Engineer: The target is a DUF7344 domain-containing protein from Haladaptatus, possibly just one domain of it: MVQSESIRLDAVFNILSDGERRRVMNHLTNASDGTATLEELATLGNDSAGSEVRLRHIHLPRLDAAKLIEYDARTETIRYHDSPLLENILDCCLESDPAL

The starting binder is a nanobody: QVQLVESGGSLVQPGGSLRLSCAASGRTFDIKYMGWFRQAPGKEREFVAAIRWIGGNTNYADSAKGRFTLSRDNTKNTVYLQMNSLKPDDTAVYYCAAALRLGGGVNPSNYDYWGQGTQVTVSS

Where does it sit?

Analyst: On the target's helices around Asn26 to Asn30 and Pro84 to Glu95, and the loop from Ala31 to Gly34. Numbering is sequential along each chain, not an antibody scheme. All structures and outcomes here are computed, and none has been measured.

Engineer: What does Asn57Phe/Val106Gly do to the nanobody?

Analyst: It is predicted to boost binding greatly and becomes the running best. In CDR2, phenylalanine rests against target Asn30 as asparagine does, but offers a broader face. In CDR3, glycine gives up valine's packing against target Ser32 while keeping the backbone hydrogen bond. Either change could supply the gain.

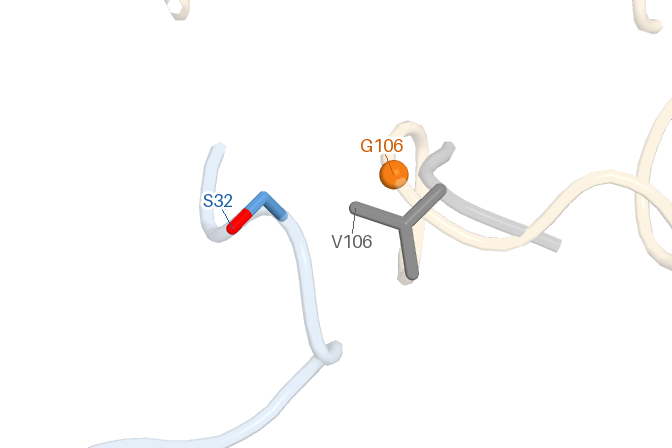
Val106Gly beside target Ser32, with the old side chain gray, the new residue orange and the target blue. Only one of the repeated predictions is pictured each time, with dashes for its possible hydrogen bonds; the text follows the consensus of the predictions, so the two can differ.

Engineer: And Ile54Tyr/Gly103Pro?

Analyst: Predicted binding is greatly reduced. In the running best, Ile54 lies against target Asp91 and Glu95, and Gly103 shares a backbone hydrogen bond with target Thr29. The variant cannot be placed reliably, so crowding by tyrosine or loop distortion by proline remains conjecture.

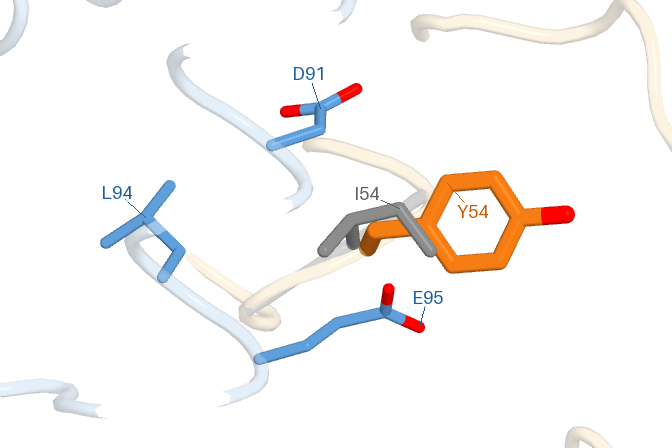
Ile54Tyr laid onto the earlier pose, with target Asp91, Leu94 and Glu95.

Engineer: What about Gly105Ser?

Analyst: It is a better predicted binder and is carried forward. Both residues make the same backbone hydrogen bond to target Ser32, so the contacts don't explain the gain. Serine may make the loop less floppy.

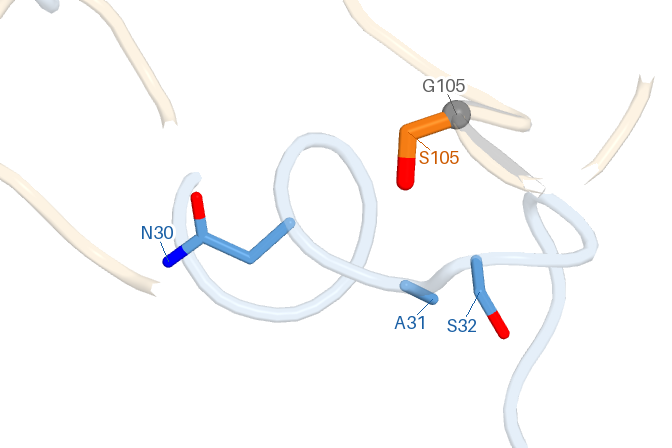
Gly105Ser with target Asn30, Ala31 and Ser32.

Engineer: How does Arg52Leu/Ile54Leu fare?

Analyst: It is predicted to impair binding severely. Binder Arg52 hydrogen-bonds to target Asn26, Thr29 and Asn30 and forms a salt bridge with Asp91, which binder Ile54 also touches. No dependable pose emerges, but a leucine side chain can supply none of arginine's polar bonds.

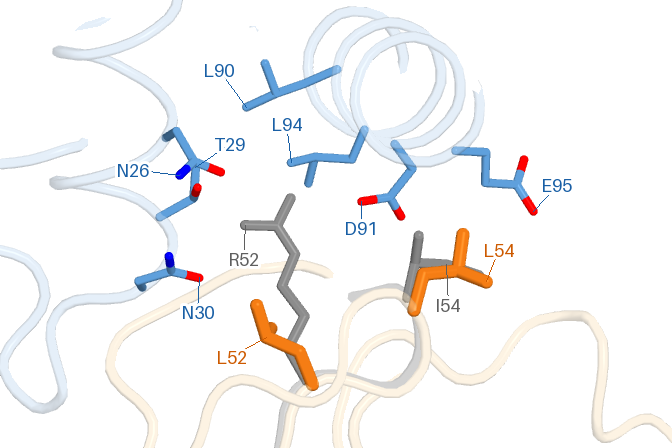
Arg52Leu/Ile54Leu laid onto the earlier pose, with target Asn26, Thr29, Asn30, Asp91 and Glu95.

Engineer: And Ile54Phe/Gly104Ala?

Analyst: That is a much poorer predicted binder. Phe54 keeps isoleucine's contact with target Asp91 but loses Glu95. Ala104 retains glycine's backbone bond to target Ala31 and now meets Asp33, while binder Arg101 gains packing against target Asp82. The two changes' effects can't be separated.

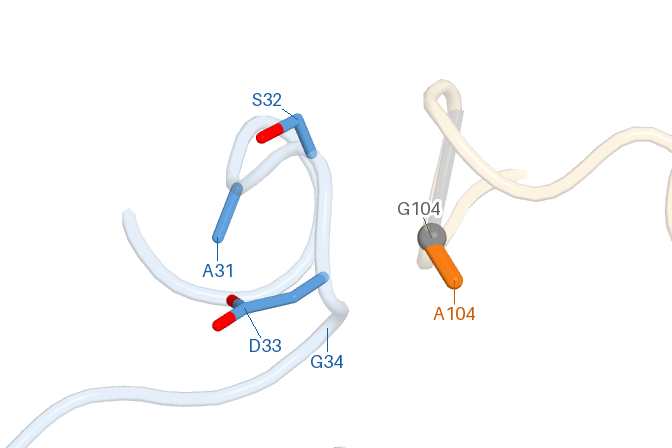
Gly104Ala beside the target loop from Ala31 to Gly34.

Engineer: What does Leu100Ile do?

Analyst: Predicted binding is essentially unchanged, and leucine stays. Either side chain only grazes target Glu87, so moving the branch point probably matters little.

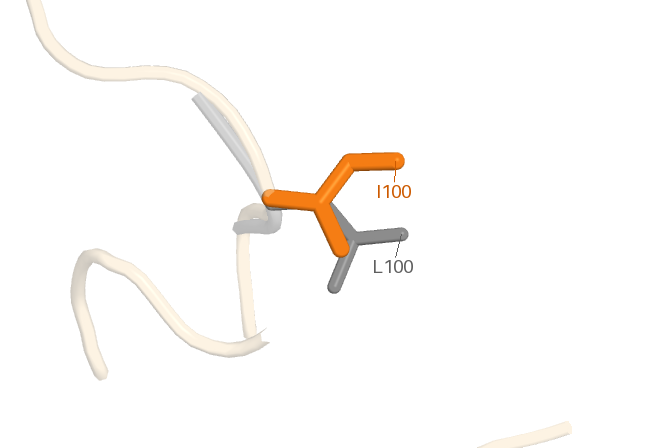
Leu100Ile, with no target residue near enough to draw.

Engineer: What about Gly104Lys?

Analyst: It is predicted to diminish binding. The backbone bond to target Ala31 survives, lysine leans on Asp33, and binder Arg101 again packs against target Asp82. However, lysine's positive charge comes near target Arg79. Repulsion, or losing glycine's backbone freedom, may outweigh the added contact.

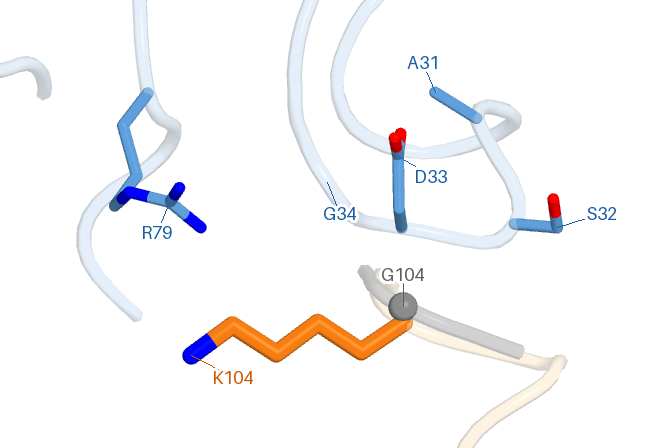
Gly104Lys with target Ala31, Asp33 and Arg79.

Engineer: And Phe57Tyr?

Analyst: It is predicted to be harmless but no help, so phenylalanine stays. Both rings lie against target Asn30, and the hydroxyl apparently adds nothing.

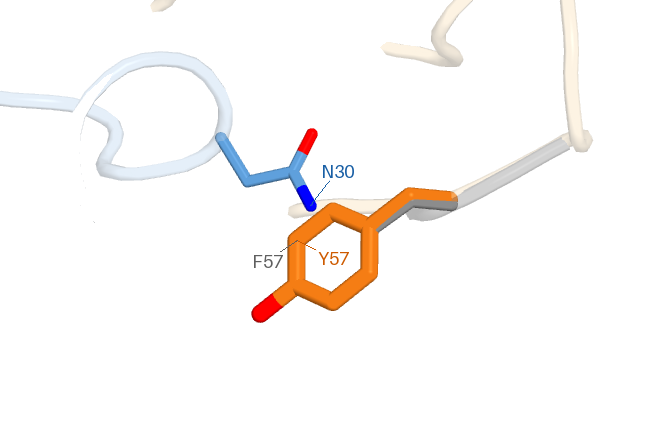
Phe57Tyr beside target Asn30.

Engineer: How about Gly103Tyr/Gly104Leu?

Analyst: Predicted binding is sharply reduced. Tyrosine contacts target Tyr80 and Asp82, leucine contacts target Asp33, and binder Arg101 gains a salt bridge to target Glu87. But the glycines' backbone bonds to target Thr29 and Ala31 disappear, suggesting that side-chain contact cannot replace the close backbone fit.

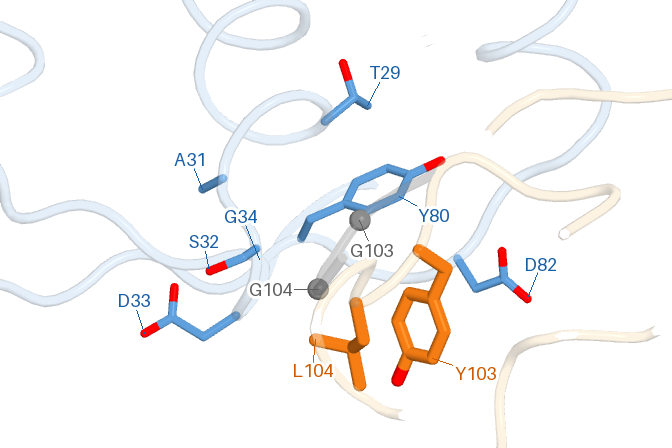
Gly103Tyr/Gly104Leu with target Thr29, Ala31, Asp33, Tyr80 and Asp82.

Engineer: And Phe57Ala/Gly104Asn?

Analyst: The pair is predicted to be very harmful. Alanine hardly reaches target Asn30, where the ring rests in the running best. Asn104 keeps the backbone bond to target Ala31 and adds contact with Asp33. Losing the ring and replacing the glycine could both contribute.

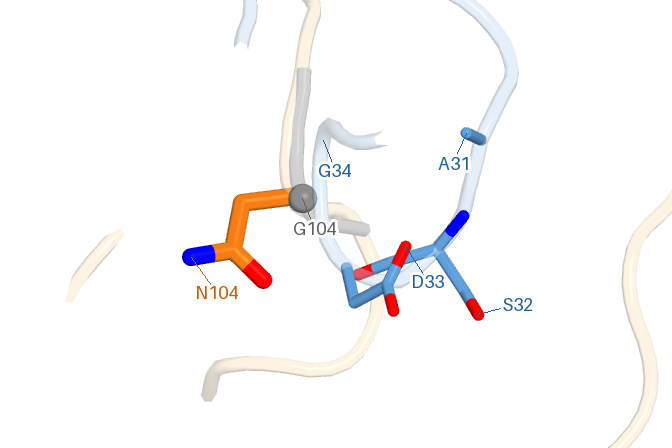
Gly104Asn beside target Ala31 to Gly34.

Engineer: What does Tyr33Phe do?

Analyst: It is predicted to improve binding and joins the running best. In CDR1, tyrosine hydrogen-bonds to target Asn30 and the Thr29 backbone, whereas phenylalanine only brushes them. Binder Arg101 gains packing against target Asp82, but poorer designs show that too. The contacts leave the gain unexplained; perhaps burying the hydroxyl costs more than its bonds repay.

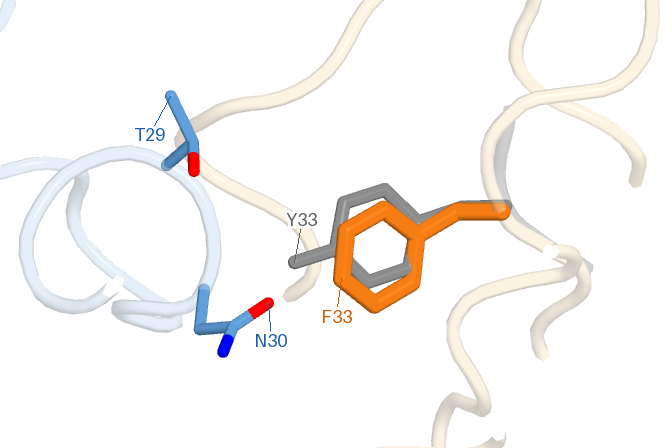
Tyr33Phe with target Thr29 and Asn30.

Engineer: What about Leu102Pro/Gly104Lys?

Analyst: This design is a far poorer predicted binder. Proline touches target Pro84 and Glu87 but loses leucine's Thr29 contact and backbone hydrogen bond to Glu87. Lysine trades the backbone bond to target Ala31 for contact with Asp33 and Gly34 and a salt bridge to Asp82. Other contacts come and go, with binder Arg52 losing target Asn26, which suggests a shifted interface.

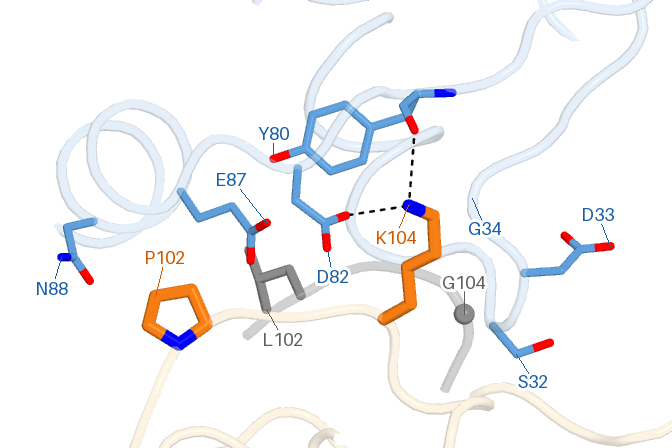
Leu102Pro/Gly104Lys with target Asp33, Gly34, Asp82 and Glu87.

Engineer: And Ser105Gln?

Analyst: Predicted binding is reduced. Glutamine keeps the backbone bond to target Ser32 and adds a hydrogen bond to the Thr29 backbone. Yet binder Asn59 and Arg101 lose their packing against target Ser32 and Asp82, respectively. The longer side chain may nudge its surroundings out of place.

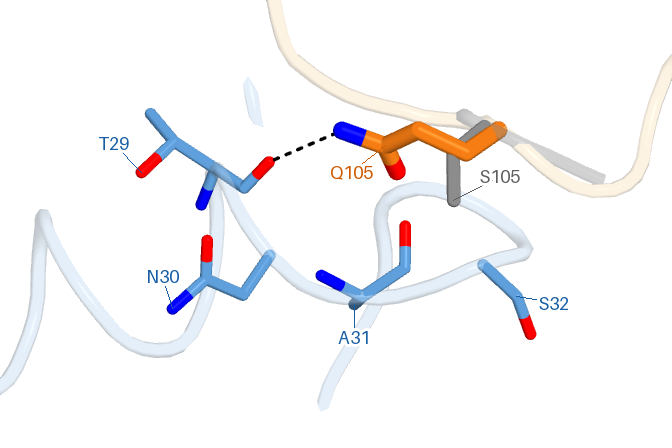
Ser105Gln beside target Thr29 to Ser32.

Engineer: How does Ile54Asn fare?

Analyst: It is predicted to impair binding. Asparagine still touches target Asp91 but loses Glu95. Isoleucine probably fits better against the carbon portions of those acidic side chains.

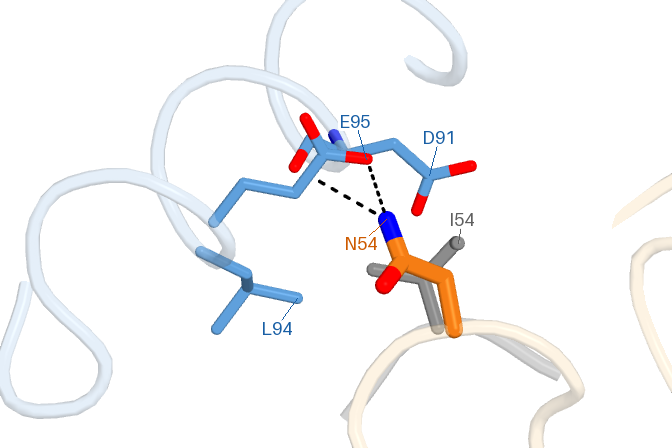
Ile54Asn with target Asp91, Leu94 and Glu95.

Engineer: And Arg52Leu alone?

Analyst: It is predicted to diminish binding drastically, even with Ile54 intact. There is no trustworthy pose, but the likely cause is losing arginine's hydrogen bonds to target Asn26, Thr29 and Asn30 and its charge pairing with Asp91.

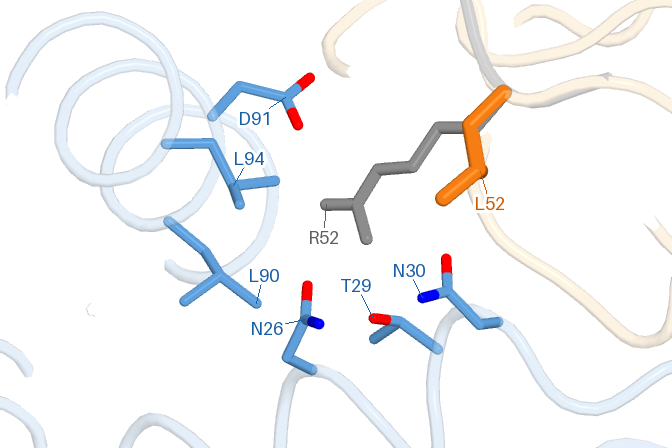
Arg52Leu laid onto the earlier pose, with target Asn26, Thr29, Asn30 and Asp91.

Engineer: What about Phe33Met/Ser105Gly?

Analyst: It is a poorer predicted binder. Methionine lacks even the ring's light touch on target Thr29 and Asn30, while glycine keeps the backbone bond to target Ser32. Undoing the earlier serine change could account for the loss, so methionine's share is unknown.

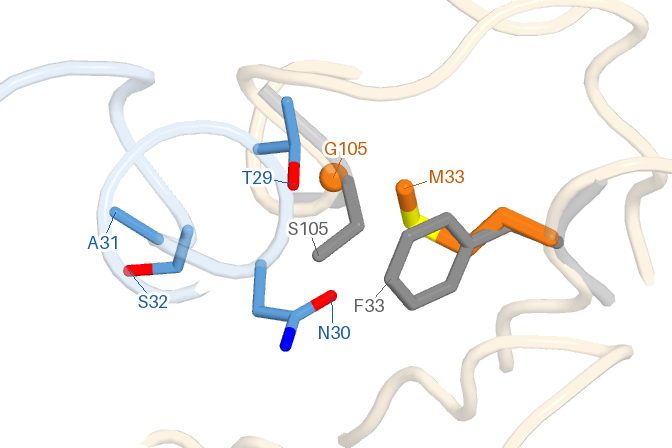
Phe33Met/Ser105Gly beside target Thr29 to Ser32.

Engineer: And Ser105Pro?

Analyst: Predicted binding is about the same, so serine stays. Proline loses the backbone bond to target Ser32 but nestles against Asn30, Ala31 and Ser32. Binder Asn59 and Arg101 lose the same packing as with glutamine. Proline's own packing and rigidity may compensate.

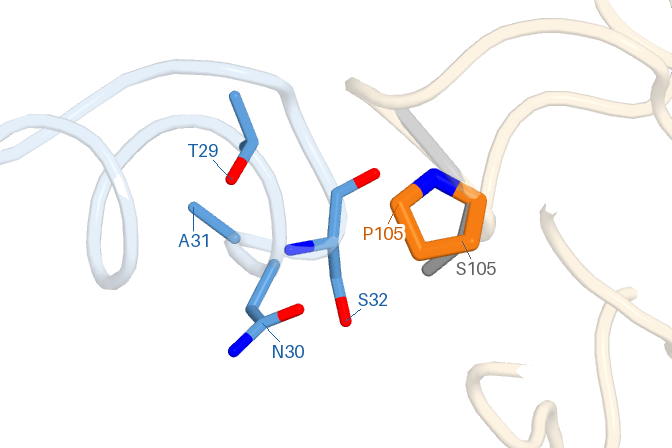
Ser105Pro beside target Thr29 to Ser32.

Engineer: Which design is best overall?

Analyst: Tyr33Phe/Asn57Phe/Gly105Ser/Val106Gly, a far better predicted binder than the start, with a confidently modelled interface: QVQLVESGGSLVQPGGSLRLSCAASGRTFDIKFMGWFRQAPGKEREFVAAIRWIGGFTNYADSAKGRFTLSRDNTKNTVYLQMNSLKPDDTAVYYCAAALRLGGSGNPSNYDYWGQGTQVTVSS

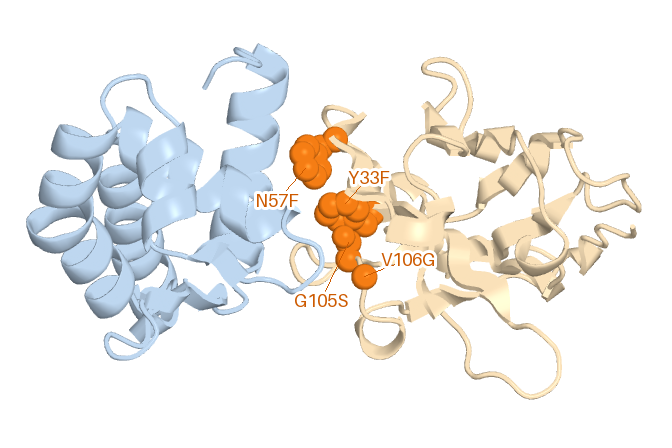
The final complex, target pale blue and binder pale orange, with side chains that differ from the start as orange spheres.

Engineer: What does this target want from a binder?

Analyst: The predictions favor arginine at binder position 52, reaching both helices, and isoleucine at 54 against target Asp91 and Glu95. They favor an aromatic ring at 57 over target Asn30, though its benefit is never isolated, and phenylalanine over tyrosine at 33. Binder Lys32 pairs with target Asp91, and binder Asn59, Arg101 and Leu102 also carry the modelled interface, but none of these is changed alone.

In CDR3, the predictions favor a compact stretch whose backbone bonds to target Thr29, Ala31 and Ser32: glycine at 103 and 104, serine or proline at 105, and possibly glycine at 106. They argue against removing Arg52, putting asparagine at 54 or glutamine at 105, and adding side chains at 103 and 104, even where these make new contacts.